Reading an Antibody Interface, One Edit at a Time

Our target is a DUF4314 domain-containing protein from bacteria; DUF means a domain of unknown function. Here is its chain.

Target sequence: MNEWERLHQQAKRYQTEYPPGTRIMLLSTGRDPNPVEDQTRGTVKVVDDIGTLHCSFDNGRSLGVVPGEDSFRKLTEEELAEEQESGMTEDQGPVMGM

The site has two halves. One is a patch of strands, with K45, V46, H54, C55, S56 and the run from G60 to G64. The other is a helix carrying E3, W4 and L7, plus loops rich in charge: R31, D32, D49, E69, D70. The binder is an antibody Fv. Its light chain lies mostly over the strands, and its heavy chain covers the helix and loops. Antibody residues are numbered straight along each chain.

Starting heavy and light chains: VH: QVQLKQSDAELVKPGASVKISCKASGYSFTYVLIHWVKQKPEQGLDWIGYIYLEYGVTKYNEKFKDKVTLTADKSSSTASMHLNSLTSEDSAVYFCKRTYKDNWYWGQGTTLTVSS VL: DILMTQSHKFMSTSVGDRVSITCKASQDVFGFLAWYQQKPGRSPKVLIYSASFRYTGVPDRFTGSGSGTDFTLTISNVQSEDLTDYFCQQYLYLPLTFGVGTKLELK

Modelled complex:
């Protein structure tokens, strides 16, 4: 499997694993000249055909997260429960059609 | 330092084909896209498509898929846009744009004039 | 396709004024919105990305605001060099789409 086929398969997996509305934590942004700060939480809006996760971050940034360059993870069930307890806010937007 | 240099203005006859090039210096090894944009004053800006320079993977705006072919030469860091079957409606300024996350660079534009 | 609407093609102002240029998306773009300035015969210059973040080197008199579908570029203390074209772009969904622009003119 060449690198493009591997990237495409990864993008397909990520589209399934990170559906719109998925909550993540950004751990690092690598060489981004205007990085989102580490440990900022965000919401996945779409995963594109090359595997970039387009996210709205809680600090107001809208940025693509590049798997393989940037580090991130899903929020844990405990973190999600904590958010539901402390926040009945608009930032828990509905799943949008893609 | 990233720079994008586009090929010179073109004056061509209807029915011909043309190639507009965009050479990137300071090329990154990451997920870099080269976008192409058409600008006519009355119609504003139209996104034509992009090419993923690393692998030559393309996406096209449906409006342009039969008019435009995007190619890339990784060894020279050059992206090219081929326009076929030219008409006066293809007369415009064409820009390339390099994107990596929120790091954006525009080429200087290439004026295409299609005139009989 | 997401339609980007700038309701005013032309706006008149004076040096020193405050002016606001609007852009409406036909559906939510989740803050993936940019504002550009373009002078005649030049490439677009990025002013604002992520709806409200100023691009490097852009004067602080340029402010982006808004969310969802409604966005505003505000220019405070308008300078003579600011009397040119401004347009918005959404960059989340393909095809990428631009507003038709607003030309800022001397009153």
């Amino acid at each position: 499997m060449n690198e493009w086929e591997r990237l495409h398969q990864q993008a397909k997996r990520y589209q399934t694993e990170y559906p719109p509305g998925t909550r993540i934590m950004l751990l690092s942004t690598g060489r981004d000249p205007n990085p989102v700060e580490d440990q900022t939480r965000g919401t996945v809006k779409v995963v594109d055909d090359i595997g970039t996760l387009h996210c709205s971050f809680d600090n107001g940034r809208s940025l693509g997260v590049v798997p393989g360059e940037d580090s991130f993870r899903k929020l844990t069930e405990e973190e999600l429960a904590e958010e539901q307890e402390s926040g009945m806010t608009e930032d828990q937007g509905p799943v949008m059609g893609m | 330092q990233v720079q994008l240099k586009q090929s010179d203005a073109e004056l061509v006859k209807p029915g011909a084909s043309v190639k507009i090039s965009c050479k990137a210096s300071g090329y990154s090894f990451t997920y870099v896209l080269i976008h192409w944009v058409k600008q006519k004053p009355e119609q504003g800006l139209d996104w034509i498509g992009y090419i993923y320079l690393e692998y030559g993977v393309t996406k096209y705006n449906e409006k342009f898929k039969d008019k435009v072919t995007l190619t890339a030469d990784k060894s020279s860091s050059t992206a090219s846009m081929h326009l076929n079957s030219l008409t006066s409606e293809d007369s415009a300024v064409y820009f390339c744009k390099r994107t990596y996350k929120d790091n954006w660079y525009w080429g200087q534009g290439t004026t295409l004039t299609v005139s009989s | 396709d997401i339609l980007m609407t700038q309701s005013h093609k032309f706006m008149s102002t004076s040096v020193g004024d405050r002016v606001s240029i609007t852009c409406k998306a036909s559906q939510d773009v989740f803050g993936f919105l940019a504002w550009y300035q373009q002078k005649p015969g030049r490439s677009p210059k990025v002013l604002i990305y992520s709806a409200s973040f100023r691009y490097t080197g852009v004067p602080d008199r340029f402010t982006g605001s808004g969310s969802g579908t409604d966005f505003t570029l505000t220019i405070s203390n308008v300078q003579s060099e600011d009397l040119t074209d401004y347009f918005c772009q959404q960059y989340l969904y393909l095809p990428l789409t631009f507003g038709v622009g607003t030309k800022l003119e001397l009153k």

Structures and outcomes alike are computed, not measured: each effect is read from how a structure prediction model scores the interface, and no experiment has confirmed any of them. Each round tests its edits on the baseline, the best design so far.

1. It is light-chain F32→M in CDR-L1, with light-chain Y93→I in CDR-L3, whose consequences come first: predicted binding worsens, and the baseline stays. F32 lies against target H54, C55, S62 and L63; M32 reaches only V46 and H54. I93 gains a contact with D49, but the pose shifts, and heavy-chain K59 loses its salt bridge to that same D49. Perhaps a flexible methionine fills the strand patch less well than a flat aromatic ring, though the two edits are not separated.

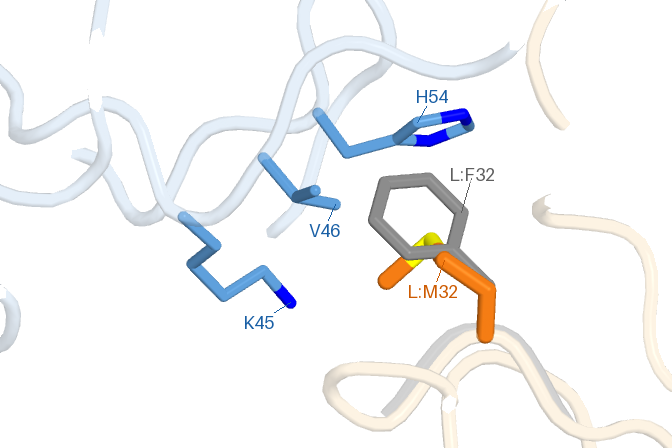
Light-chain F32→M near target K45, V46 and H54, with the old binder laid onto the new pose; the old side chain is gray, the new one orange and the target's residues blue. Here and below, any dashes link polar atoms that lie close in one sampled model; some don't hold up in repeat predictions, and the text doesn't count them.

2. Once light-chain S50→L is made in CDR-L2, the binder is predicted to grip the target far more loosely than the baseline does, so the edit is dropped. S50 is a small residue touching target R61 and S62, with a hydrogen bond to the backbone of S62. For L50 the model settles on no reliable placement, so there are no new contacts to read. A likely factor is that leucine cannot make that side-chain hydrogen bond.

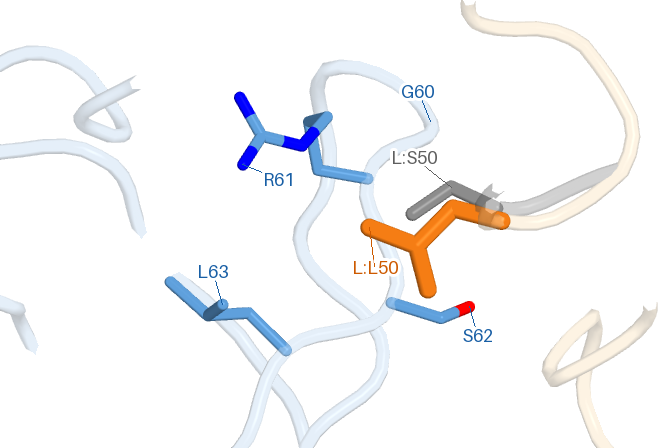
Light-chain S50→L, laid onto the earlier design's pose, near target G60, R61, S62 and L63.

3. Against the target, the heavy-chain Y55→N form is predicted to perform worse than the baseline, which stands. Y55, in CDR-H2, rests on the helix at E3, W4 and L7. N55 only grazes E3 and L7 and loses W4. Heavy-chain K101 picks up a salt bridge with D32 but gives up its packing on V66. The plain inference is that a short polar side chain cannot replace tyrosine's broad ring here.

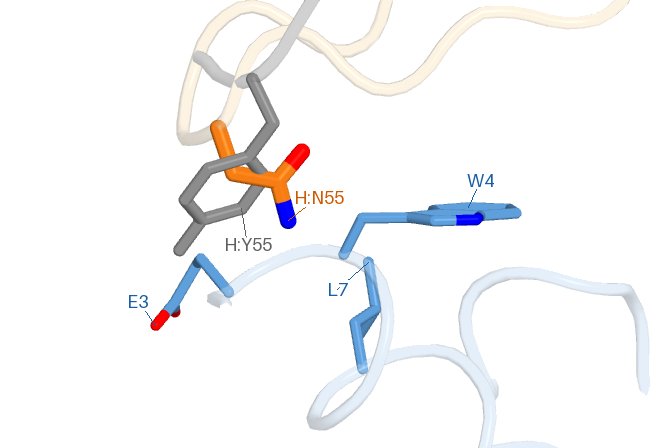
Heavy-chain Y55→N near target E3, W4 and L7.

4. Heavy-chain Y52→D with light-chain S50→G. The call: much worse, as modelled, and neither edit is kept. Y52, in CDR-H2, packs on target L7, while S50 holds R61 and S62. Neither replacement gets a trustworthy position. Aspartate puts a charge near greasy L7, and glycine has no side chain to bond with, so either could contribute; the round cannot say which matters more.

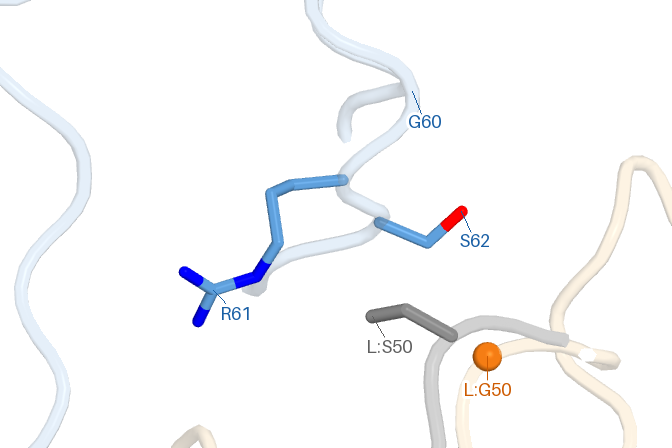
Light-chain S50→G near target G60, R61 and S62.

5. Bearing the light-chain S50→R substitution, the binder is predicted to bind the target far less strongly, and the baseline is unchanged. The serine's contacts with R61 and S62 are the ones at stake again, and again the model offers no dependable pose. Arginine is long and positively charged, and the neighbour is target R61, also positive, so crowding and repulsion are a reasonable guess.

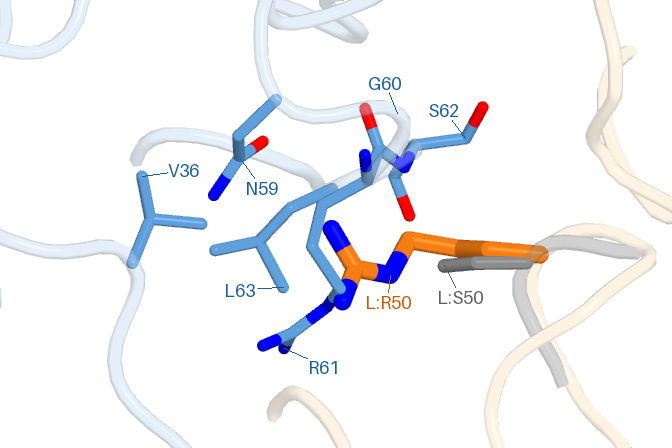
Light-chain S50→R, laid onto the earlier design's pose, near target V36, N59, G60, R61, S62 and L63.

6. It is light-chain D28→L in CDR-L1 and light-chain L92→N in CDR-L3 that we weigh next: predicted binding worsens greatly, and both are set aside. D28 has no steady contact with the target. L92 packs on V46 and H54. With both changed, the placement is too uncertain to interpret. Asparagine is a poor match for greasy V46, which may be part of it, but the pair leaves the blame open.

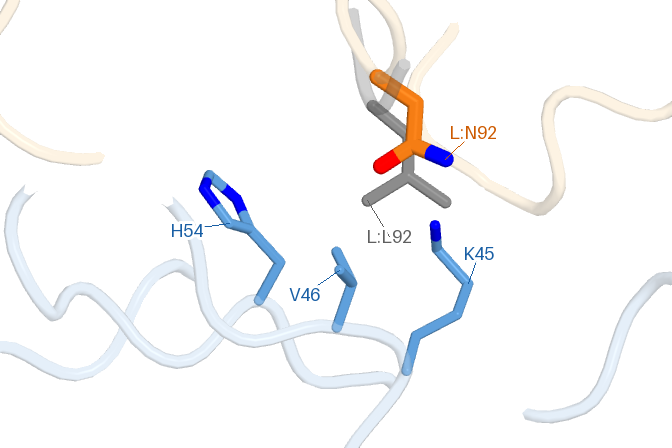
Light-chain L92→N near target K45, V46 and H54.

7. Once light-chain G31→Y is made in CDR-L1, the binder is expected to grip the target much more loosely than the baseline does, so G31 remains. This glycine sits close to the strands, its own backbone hydrogen-bonded to target S62. The model finds no convincing position for Y31. Tyrosine's bulk probably does not fit in so tight a place.

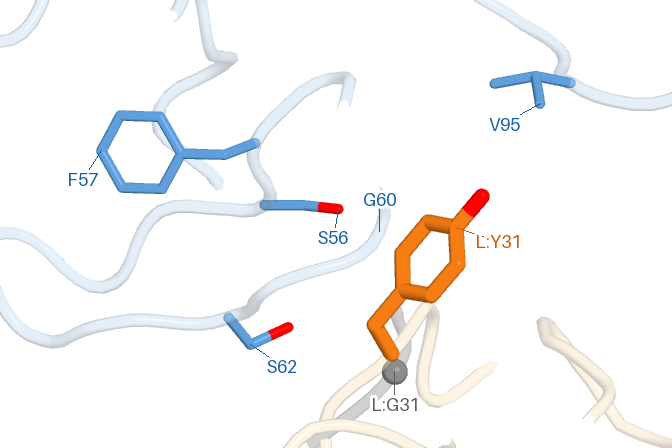
Light-chain G31→Y near target S56, F57, G60, S62 and V95.

8. Against the target, the heavy-chain S28→D form is predicted to perform better than the baseline, and it becomes the new baseline. S28, in CDR-H1, has no steady contact; D28 forms a salt bridge with target R31. Opposite charges meeting is the natural reading. Other contacts appear too: heavy-chain Y31 bonds to the backbone of G68, heavy-chain K101 pairs with E69, and light-chain Y49 bonds to N34.

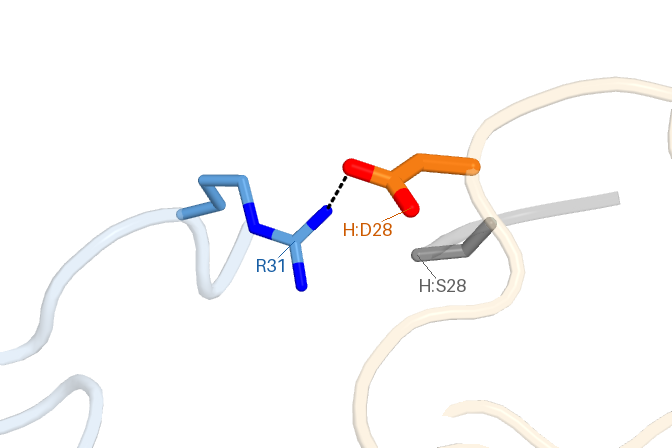
Heavy-chain S28→D near target R31.

9. Heavy-chain T30→Y with heavy-chain D102→F. The call: much worse, by prediction, so the baseline keeps T30 and D102. T30, in CDR-H1, only brushes target R31. D102, in CDR-H3, has a salt bridge with R61. The new side chains have no reliable pose. Phenylalanine carries no charge to answer R61, a plausible cost, though T30→Y may share in the result.

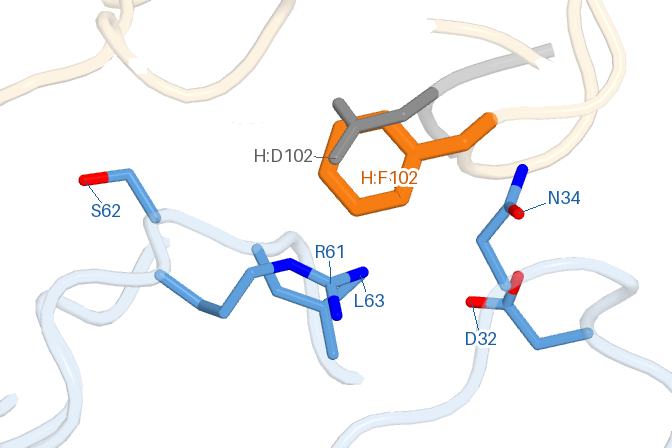
Heavy-chain D102→F near target D32, N34, R61, S62 and L63.

10. Bearing heavy-chain D28→S and light-chain F32→Y, the binder is predicted to bind the target far less strongly, and the baseline holds. The first edit undoes round 8 and removes the salt bridge with R31. Y32 keeps every contact of F32 and adds hydrogen bonds to the backbone of C55 and L63. Losing the charge pair is therefore the clearer suspect, but what the tyrosine contributes is not isolated.

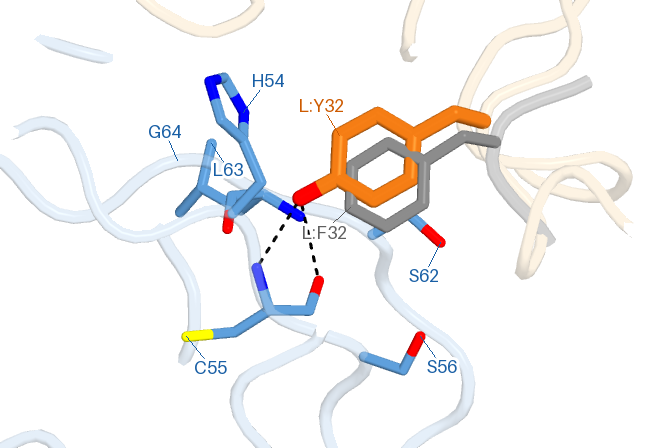
Light-chain F32→Y near target H54, C55, S56, S62, L63 and G64.

11. It is light-chain G31→N that returns us to CDR-L1: predicted binding improves, and N31 joins the baseline. The backbone bond to target S62 survives, and the new side chain adds hydrogen bonds to S56 and to the backbone of G60 and R61. Next door, F30 loses its backbone bonds to S56 and S62. On balance, a modest polar side chain seems to suit this polar stretch of strand.

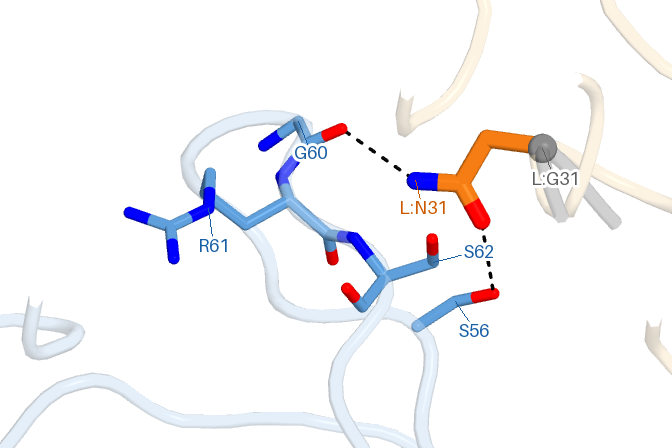
Light-chain G31→N near target S56, G60, R61 and S62.

12. Once heavy-chain L33→F in CDR-H1 and Y52→L in CDR-H2 are made, the binder is predicted to grip the target more tightly than the baseline does, and both carry forward. F33 stays packed on I50, as L33 was. L52 merely grazes L7, where Y52 packed on L7 and I50. Heavy-chain Y100 moves from E69 to D32, and K101 loses its salt bridge with E69. These contacts do not clearly explain the gain, nor show which edit earns it.

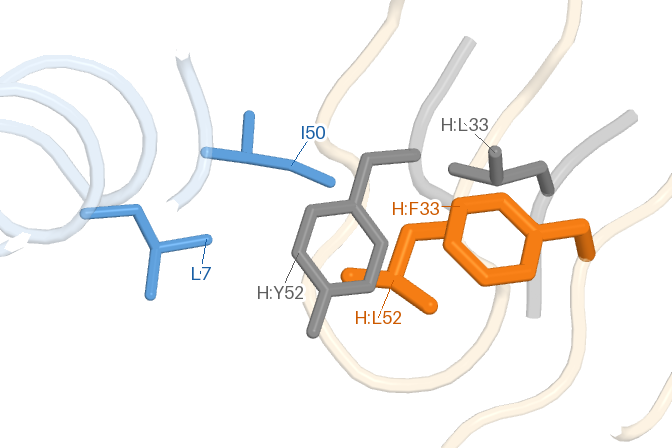
Heavy-chain Y52→L and L33→F near target L7 and I50.

13. Against the target, the form with heavy-chain Y100→G and light-chain Y93→L, both in third CDR loops, is predicted to perform far worse than the baseline, which stays. Y100 packs on D32; Y93 scarcely meets V46. Neither new residue is placed with confidence. Glycine leaves nothing to cover D32, a possible reason, but the edits come as a pair.

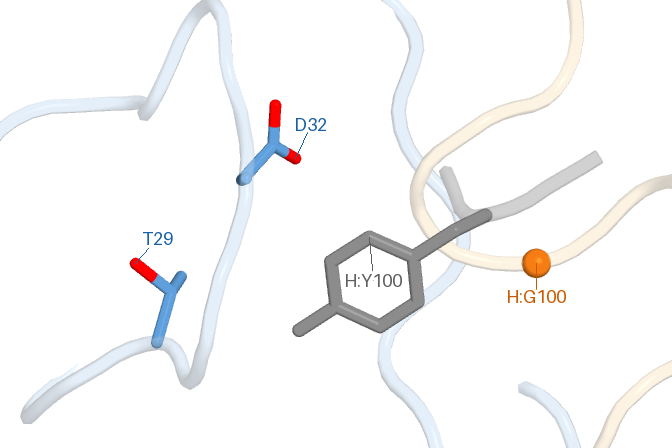
Heavy-chain Y100→G near target T29 and D32.

14. Light-chain S50→N. The call: much worse, as computed, and serine stays. This one is instructive, because N50 still touches R61 and S62, keeps its hydrogen bonds to S62 and adds one to R61. Elsewhere, light-chain Y49 loses its packing on R61, and heavy-chain N103 its bond to D32. The local contacts do not account for so large a drop, so lost hydrogen bonding cannot be the whole story at position 50.

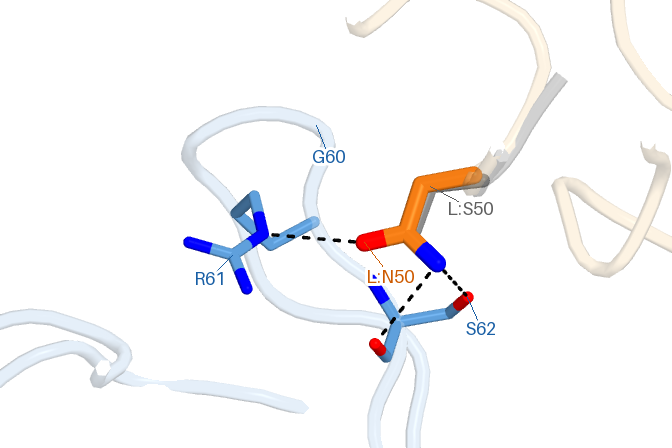
Light-chain S50→N near target G60, R61 and S62.

15. Bearing the heavy-chain N103→L substitution, the binder is predicted to bind the target far less strongly, and N103 stays. In CDR-H3, N103 hydrogen-bonds to D32 and packs on P33. L103 keeps the proline but loses the bond, as a greasy side chain must. Heavy-chain K101 also gives up its bond to the backbone of G64.

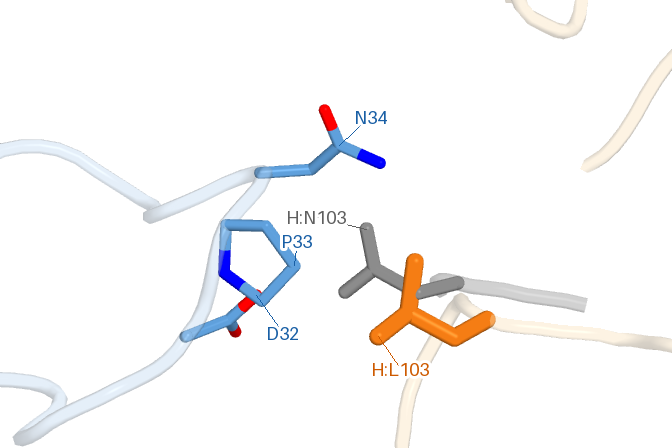
Heavy-chain N103→L near target D32, P33 and N34.

The best design is therefore the baseline after round 12, with heavy-chain S28→D, L33→F and Y52→L and light-chain G31→N. It is predicted to bind far better than the start.

Final heavy and light chains: VH: QVQLKQSDAELVKPGASVKISCKASGYDFTYVFIHWVKQKPEQGLDWIGYILLEYGVTKYNEKFKDKVTLTADKSSSTASMHLNSLTSEDSAVYFCKRTYKDNWYWGQGTTLTVSS VL: DILMTQSHKFMSTSVGDRVSITCKASQDVFNFLAWYQQKPGRSPKVLIYSASFRYTGVPDRFTGSGSGTDFTLTISNVQSEDLTDYFCQQYLYLPLTFGVGTKLELK

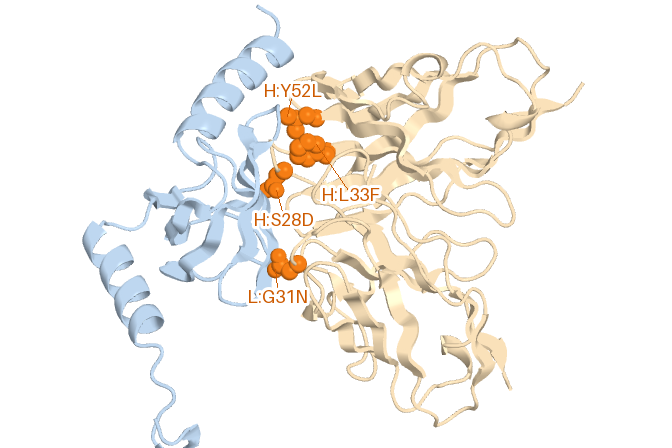
The whole final complex, target pale blue and binder pale orange, with the side chains that differ from the start as orange spheres.

So what does this target want from a binder? Over the strands, the predictions favor a small serine at light-chain 50: leucine, arginine and even asparagine each fail alone. At light-chain 31 they favor asparagine over glycine, and tyrosine is one to avoid. Phenylalanine at 32 and leucine at 92 look worth keeping, but their replacements were tried only in pairs.

On the heavy chain, the predictions favor an acid at 28 facing R31, a tyrosine at 55 against the helix, and a polar asparagine at 103 beside D32. D102 facing R61 and Y100 near D32 look useful, with the doubt that paired edits leave. F33 and L52 are favored together, not separately proven. K59 and K101 meet the target's acids D49 and D70, but neither was edited, so their worth is untested.

In short, the predictions favor matching charge with opposite charge, keeping aromatic rings where they already pack, and avoiding bulk where the light chain runs close to the strands. And as round 14 shows, a full set of contacts does not guarantee a good prediction.